The target is a DUF4279 domain-containing protein from Burkholderiaceae, and the sequence used here may cover just one domain of it. The site spans a set of beta strands and their neighbouring loops, with a mix of hydrophobic, aromatic and charged side chains.

Target sequence: MHPDLSASLPPDWPLAHATFILAGDDVSPEFWTNYFGVTPDRVMTKGETFLYPSGKRSERVAGRGFWAVKSEVKVRSDQLEPHLRFLMSHLGLPRGDLHDLVRGDGINMSVWCYWFNESGDRIPDIPDDIRELMESMGGTIEIDEYR

Starting design, a helical minibinder of 73 residues: MTIDELFAEARRFAGRVKRSGRPFTEAQKARVRELLRQIKAKPDENAPGHDGRWIKLLELFEKDEELWSLAEQ

Predicted structure:
Amino acid sequence: MHPDLSASLPPDWPLAHATFILAGDDVSPEFWTNYFGVTPDRVMTKGETFLYPSGKRSERVAGRGFWAVKSEVKVRSDQLEPHLRFLMSHLGLPRGDLHDLVRGDGINMSVWCYWFNESGDRIPDIPDDIRELMESMGGTIEIDEYR
Amino acid sequence: MTIDELFAEARRFAGRVKRSGRPFTEAQKARVRELLRQIKAKPDENAPGHDGRWIKLLELFEKDEELWSLAEQ
Repeated sequence: MHPDLSASLPPDWPLAHATFILAGDDVSPEFWTNYFGVTPDRVMTKGETFLYPSGKRSERVAGRGFWAVKSEVKVRSDQLEPHLRFLMSHLGLPRGDLHDLVRGDGINMSVWCYWFNESGDRIPDIPDDIRELMESMGGTIEIDEYR
Repeated sequence: MTIDELFAEARRFAGRVKRSGRPFTEAQKARVRELLRQIKAKPDENAPGHDGRWIKLLELFEKDEELWSLAEQ
């Protein structure tokens, strides 16, 4: 059964994209949607049932809270920088009050970079200014590398 | 395997199934269940501060309610 996964990549398989994530026990989707002024791509409230993409409501409650915005399908690039620049612009980052808001609610703020690197030779292109910007707000940038 | 290696393997495996465009087979679900079991066996490394790994993994299960619910537990 496992060998059915050995097929080559589809022609438009994404090589890079990024997701901005606020995660924690006390993430309020309404608050963060209003704060950023954008509709998130994915939300979850810990302790509540949720909707699957099909529209069906779960029978179990969520164990994790999060508010997330994705660059995938909104940016076309095999490099990370355009995806990261999109997220910074789309969310209006940096924001002077964001560090204190996430720290006060125990929220982990991160950008997760999908990086497909079949050859092993591709180097993730995270701009120094974006790395510094995230750190200044108490967030992280993580590389999620696939081969 | 470290917890990061387990998450990466789970994402790689589930990502290949998603790339196929086909639903998870029962054999594929069995492998995912085992990987999730191993991840959950490491509670100290699975603290809420690492929820990004879970969120990225959950995205790969969005059309399979069983696997999504299992990962949320």

All structures and changes in binding described here come from computer prediction, and none is a laboratory measurement.

In the starting model, the binder's helix 3 lies across the target's strands, with Ile55 against target Ile21 and Phe66. Helix 4 reaches the loop carrying target Phe50 and Tyr52, and Arg11 in helix 1 pairs with target Asp144. Each design below is built on the best design so far and compared with it.

K56Y/E72R, in helices 3 and 4, ranks about the same as the start, so neither change is kept. Binder Tyr56 retains the lysine's hydrogen bond to target Thr19 and adds packing against His17, Trp112, Tyr114 and Asp144. Binder Arg72 lies against target Met44, Phe50 and Phe66, whereas the glutamate made polar contacts with Gly63 and Arg64. The binder shifts and new salt bridges form elsewhere, but a busier interface does not mean higher predicted affinity here.

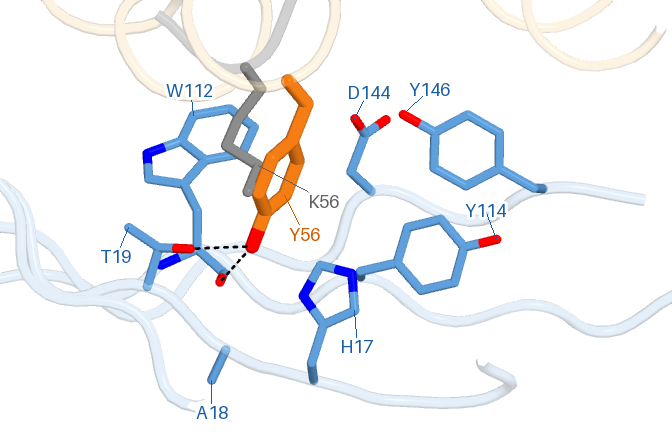
K56Y is shown with the old side chain in gray, the new one in orange and target residues in blue, including His17, Thr19, Trp112 and Tyr114. In every panel, a dashed line is a polar contact in that particular model; only those that persist from model to model count as bonds in the text.

W68E, in helix 4, is expected to reduce affinity and is dropped. The tryptophan rests against target Arg42, Met44, Phe50 and Tyr52, while the glutamate variant cannot be placed reliably on the target. A small, charged side chain is probably a poor substitute for a broad ring in this largely hydrophobic patch.

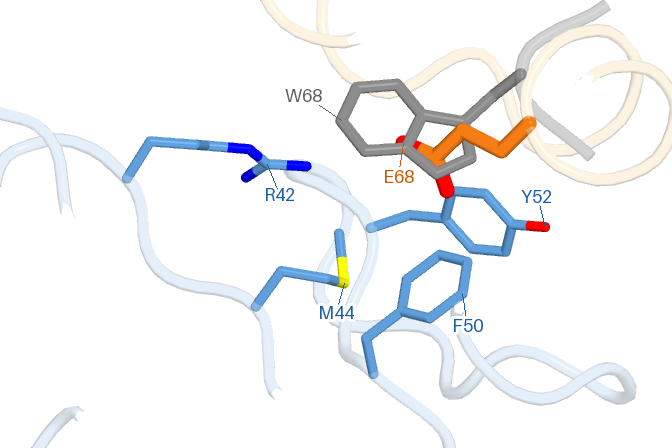
W68E is overlaid on the earlier design's pose, beside target Arg42, Met44, Phe50 and Tyr52.

With E72A, at the end of helix 4, predicted affinity rises sharply, and this becomes the best design so far. The glutamate hydrogen-bonded to the target loop at Gly63 and Arg64. Alanine instead tucks against target Met44 and Phe50 and makes a backbone-to-backbone hydrogen bond with Gly63. The binder shifts too, bringing its Leu58 onto target Phe66 and letting its Trp68 hydrogen-bond to the backbone of target Leu51. A plausible reading is that removing the carboxylate lets the helix end settle on a nonpolar surface without the cost of stripping water from a charge.

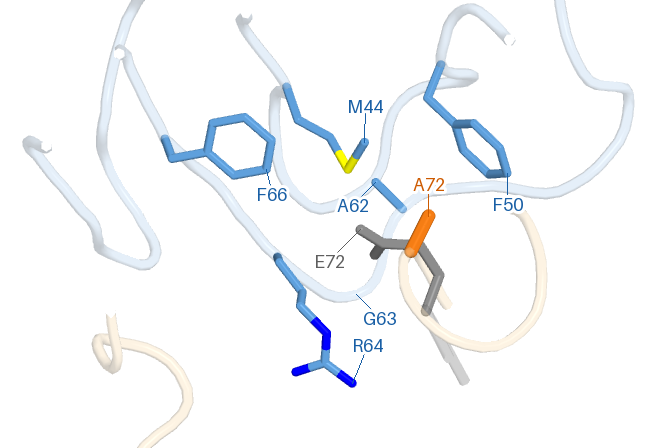
E72A is shown with target Met44, Phe50, Gly63 and Arg64.

S69N, also in helix 4, leaves predicted affinity about where it was and is not kept. Serine touches target Phe50 and Tyr52, while asparagine concentrates on Tyr52 and hydrogen-bonds to it. Binder Trp68 meanwhile loses its bond to target Leu51, so gains and losses may cancel.

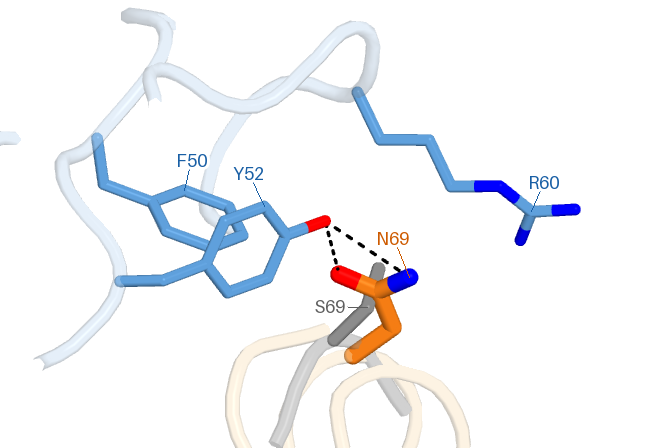
S69N appears next to target Phe50, Tyr52 and Arg60.

H50K, in helix 3, performs on a par with the best design so far in silico, and histidine stays. The histidine lies against target Ala23 and Gly24, whereas lysine finds no lasting partner. That suggests the original contact contributes little.

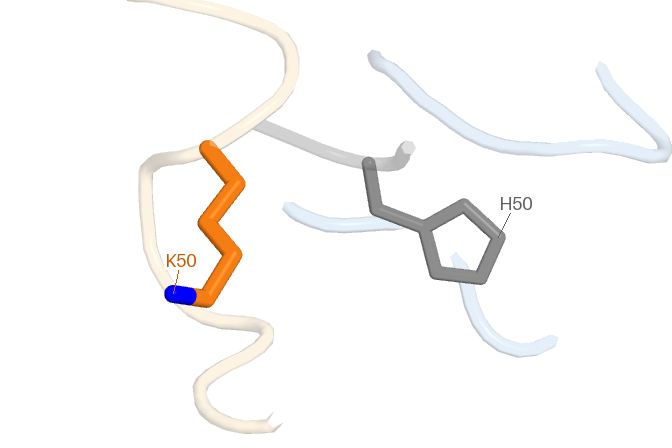
H50K is shown with the old binder overlaid on the new pose, and no target residue is near enough to be drawn.

A72V is an equally good predicted binder, or close to it, so alanine remains. Valine covers the same target Met44 and Phe50 and pairs its backbone with those of Gly63 and Arg64. There seems to be room for a branched side chain, but no reward for the extra carbons.

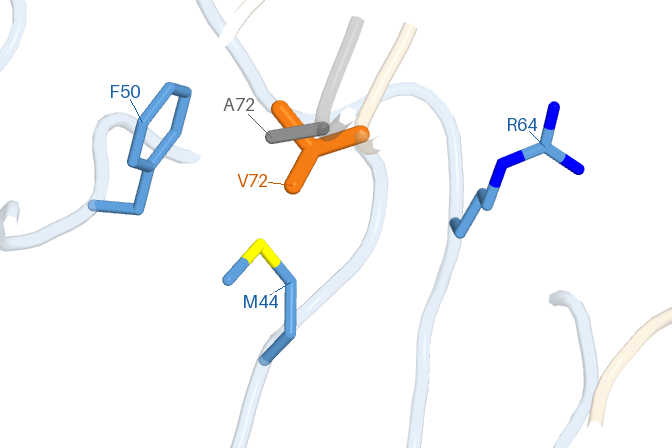
A72V is drawn with target Met44, Phe50 and Arg64.

R11I/E59D, in helices 1 and 3, outperforms the best design so far in silico, and both changes are carried forward with E72A. Binder Ile11 gives up the arginine's salt bridge to target Asp144 but still leans on Tyr146, and binder Arg53 now pairs with that aspartate. Binder Asp59 keeps the glutamate's salt bridge to target Lys70 and adds one to Arg42, although it also sits near the like charge of target Glu72. The shorter acid may fit better between the basic residues, or isoleucine may suit the tyrosine ring. Because the changes arrive together, neither can take the credit.

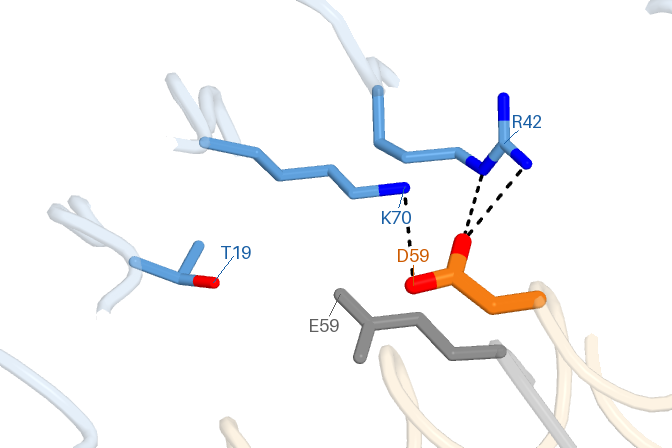
E59D is shown among target Thr19, Arg42 and Lys70.

A72H makes no real difference to the ranking and is set aside. Like alanine, histidine contacts target Met44 and Phe50 and holds the backbone hydrogen bond to Gly63. With alanine, valine and histidine all comparable, the earlier gain probably owes more to losing glutamate than to small size. Arginine brought no such gain, but it is also charged and was only tried alongside another change.

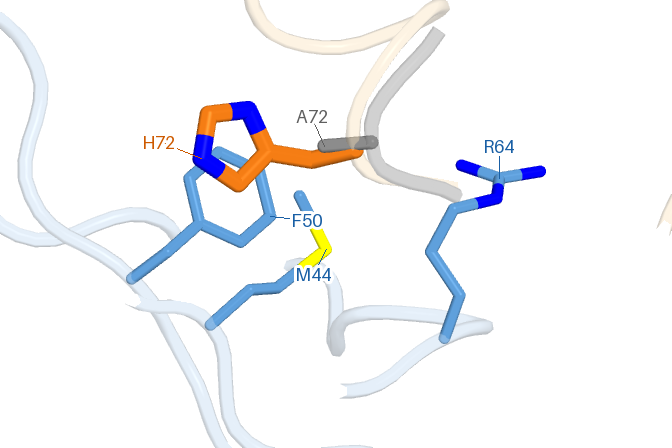
A72H appears beside target Met44, Phe50 and Arg64.

With A71W/Q73E, at the binder's C-terminal end, predicted affinity holds steady, and the pair is not adopted. Alanine offered only a backbone hydrogen bond to target Arg64, while tryptophan spreads over Met44, Arg64 and Phe66. Binder Glu73 adds a salt bridge to the glutamine's contact with target Arg60, but lacks its backbone bond to Gly63. The binder's Leu58, Glu62 and Ser69 each lose some packing, which may offset the additions.

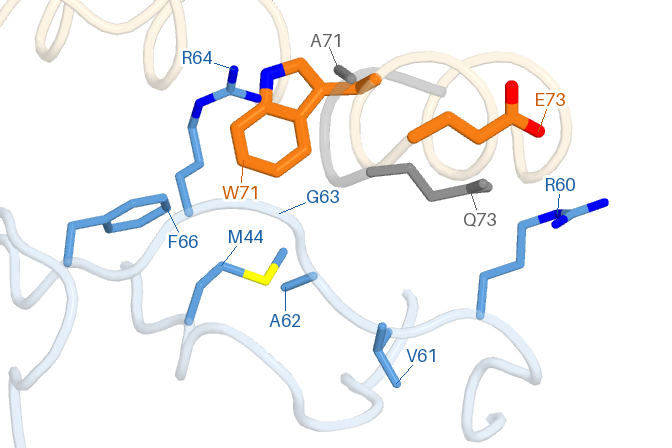
A71W/Q73E is shown with target Met44, Phe66 and the loop from Arg60 to Arg64.

E65L, in helix 4, ranks level with the best design so far and is not kept. Leucine preserves the glutamate's packing against target Tyr52 but cannot form its salt bridge to target Lys56. In this background, the loss has no evident predicted cost.

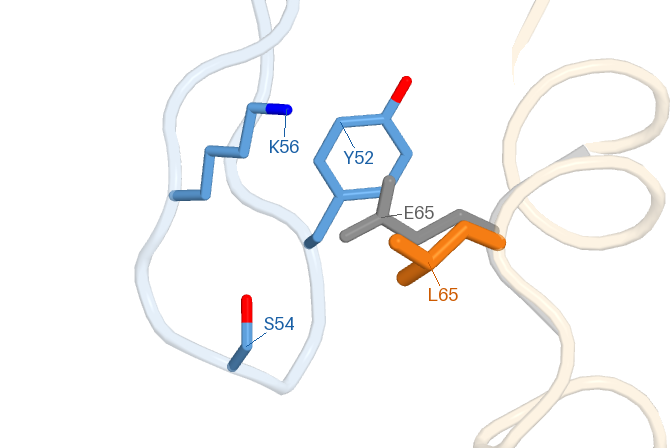
E65L is drawn with target Tyr52, Ser54 and Lys56.

N46W, in the loop before helix 3, is expected to leave affinity essentially unchanged, so asparagine stays. Its hydrogen bond to target Arg64 is replaced by the tryptophan lying against the same residue, and binder Ala71 loses its backbone bond to that arginine. This looks like an even exchange of polar contacts for packing.

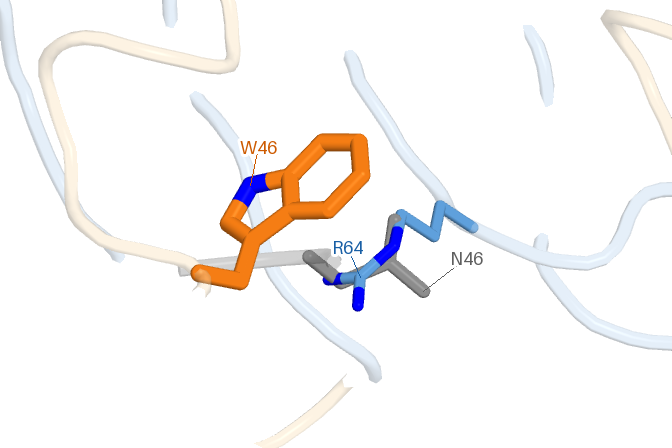
N46W is shown beside target Arg64, with the old binder overlaid on the new pose.

Q73L, at the binder's C-terminus, is neutral in silico and is left out. Leucine stays against target Arg60 and reaches Phe50, but the glutamine's backbone bond to Gly63 disappears. Binder Ser69 and Leu58 also come away from target Phe50 and Met44, respectively, so the packing seems mostly to be redistributed.

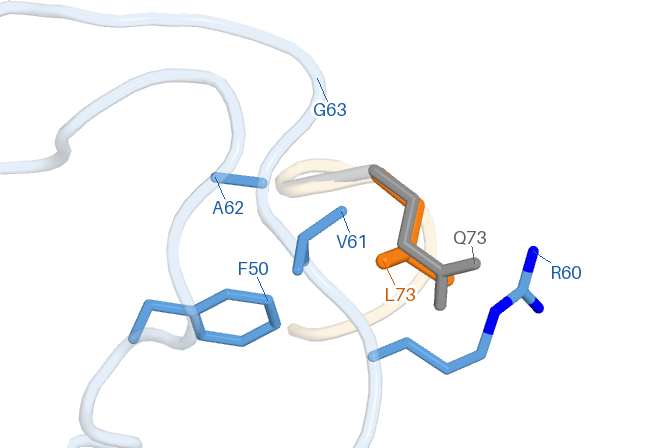
Q73L appears with target Phe50 and the loop from Arg60 to Gly63.

I55F, in helix 3, gives a poorer predicted binder and is discarded. Isoleucine sits on target Ile21 and Phe66, and phenylalanine extends that contact to Thr19, Arg42, Ala68 and Lys70. However, its neighbours in the helix lose contacts: binder Asp51 with target Ile21, binder Arg53 with target Asp144, and binder Lys56 with target Trp112. The bigger ring probably disturbs how the helix lies on the strands, even though it touches more residues itself.

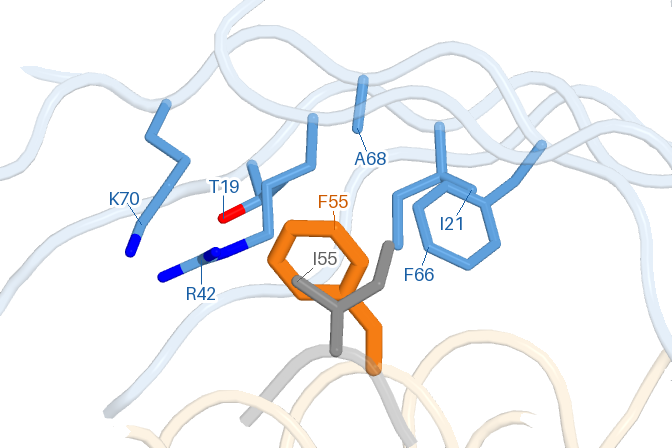
I55F is shown among target Thr19, Ile21, Arg42, Phe66, Ala68 and Lys70.

D51T, one turn earlier in helix 3, is expected to enhance affinity and joins the best design so far. Aspartate lay against target Ile21 and Ala23 and hydrogen-bonded to Asn108. Threonine gives up that bond, keeps the packing and also reaches target Phe66. The likely reason for the gain is that a neutral side chain with a methyl group suits this hydrophobic patch better than a carboxylate does.

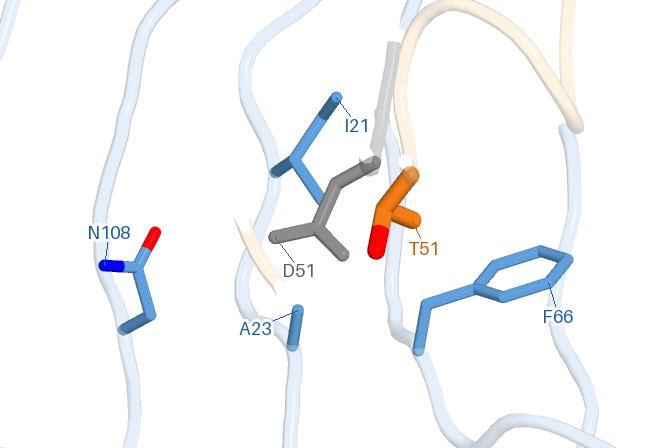
D51T is drawn with target Ile21, Ala23, Phe66 and Asn108.

E65L, now made in the design carrying Thr51, ranks worse, and glutamate is retained. As before, leucine keeps the contact with target Tyr52 and loses the salt bridge to target Lys56. This time helix 3 is affected too: binder Ile55 leaves target Arg42, and the binder's own Lys56 no longer packs against target His17 and Trp112. The contacts do not show why the effect spreads here, but a change that is neutral in one background need not be neutral in the next.

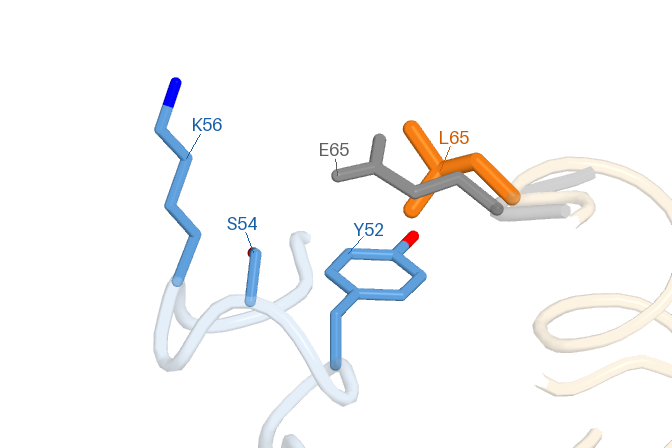
E65L is shown near target Tyr52, Ser54 and Lys56.

W68Y has about the same predicted affinity as the best design so far, which keeps its tryptophan. Tyrosine still covers target Met44, Phe50, Tyr52 and Pro53, though it lacks the contact with Arg42 and the hydrogen bond to Leu51. Taken with the glutamate result, this suggests that the aromatic surface is what matters most.

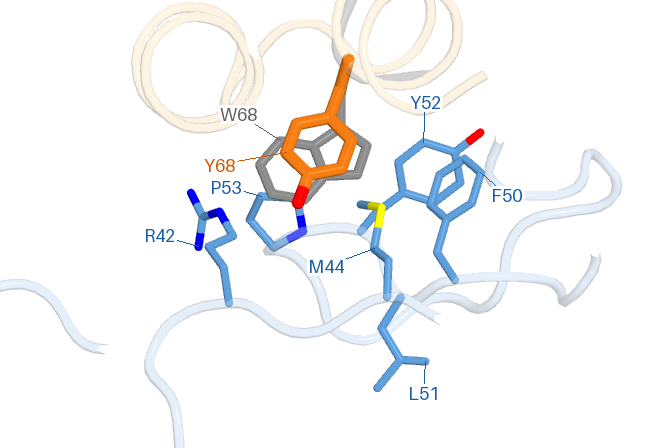
W68Y appears with target Arg42, Met44 and the loop from Phe50 to Pro53.

K56E, in binder helix 3, neither outperforms nor underperforms in silico and is not taken up. The lysine hydrogen-bonds to target His17, lies along Trp112 and Tyr114, and forms a salt bridge with target Glu72. Glutamate keeps only the Trp112 contact and puts a negative charge near that acid. These contacts would suggest a penalty, so they do not explain the result.

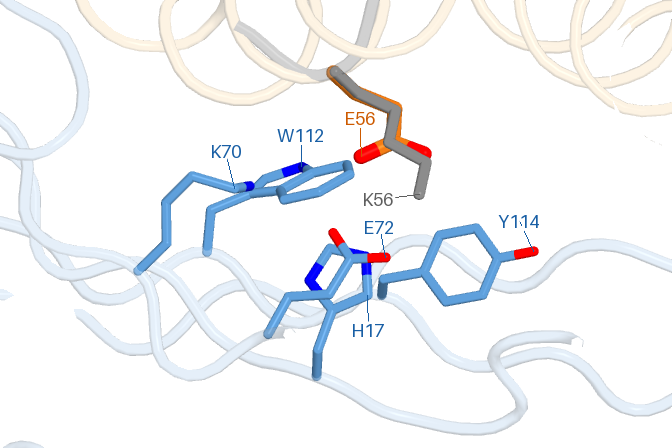
K56E is shown with target His17, Lys70, Glu72, Trp112 and Tyr114.

K56Y/S69M, in helices 3 and 4, also ranks about the same, and neither change is kept. Tyrosine packs against target His17, Trp112 and Tyr114 as lysine did, without the polar bonds. Methionine stays on target Tyr52 and trades the serine's Phe50 contact for Arg60. This fits the tolerance already seen at both positions, although opposing effects could be hidden in the pair.

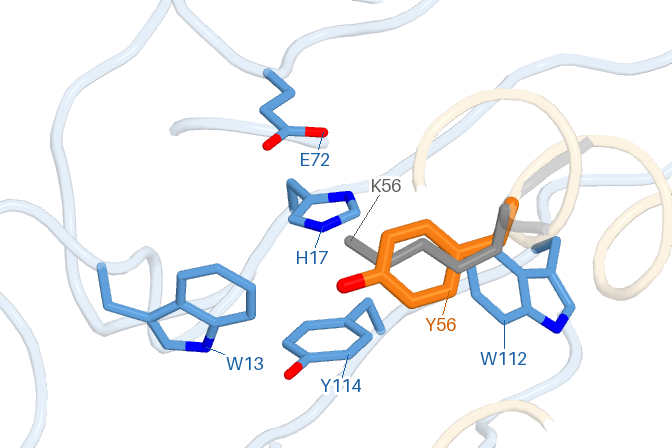
K56Y is drawn with target Trp13, His17, Glu72, Trp112 and Tyr114.

The best design overall is R11I/D51T/E59D/E72A. It is a far better predicted binder than the start, and its interface is modelled with confidence.

Final sequence: MTIDELFAEAIRFAGRVKRSGRPFTEAQKARVRELLRQIKAKPDENAPGHTGRWIKLLDLFEKDEELWSLAAQ

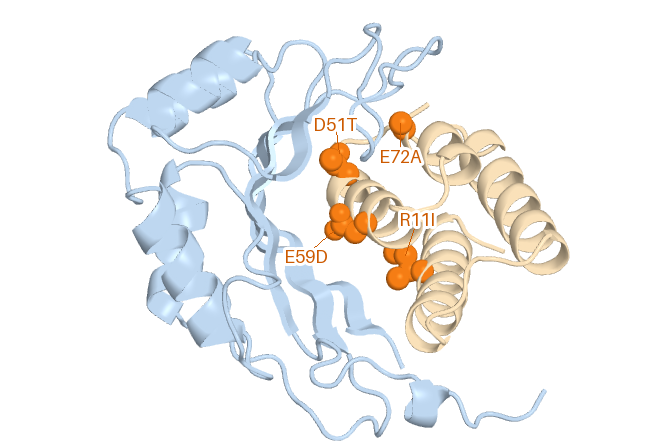
The whole final complex is shown with the target in pale blue, the binder in pale orange and the side chains that differ from the start as orange spheres.

For this target, the predictions favor a binder that lays helix 3 on the strands and helix 4 against the adjoining loop, with uncharged side chains facing the hydrophobic patches. On helix 3, that means threonine at 51 and isoleucine at 55, over target Ile21 and Phe66. On helix 4, it means tryptophan or tyrosine at 68, against target Met44, Phe50 and Tyr52, and alanine, valine or histidine at 72, where the backbone can pair with target Gly63.

Acidic residues are favored where they meet the target's basic ones. Binder Glu65 pairs with target Lys56, and binder Asp59 with target Arg42 and Lys70, although Asp59 is supported only in combination with Ile11, which rests on target Tyr146. Binder positions 46, 50, 56, 69, 71 and 73 accept the substitutions tried with no predicted gain. The predictions argue against acids at 51, 68 and 72, against a ring as bulky as phenylalanine at 55, and against giving up the salt bridge at 65 once Thr51 is in place.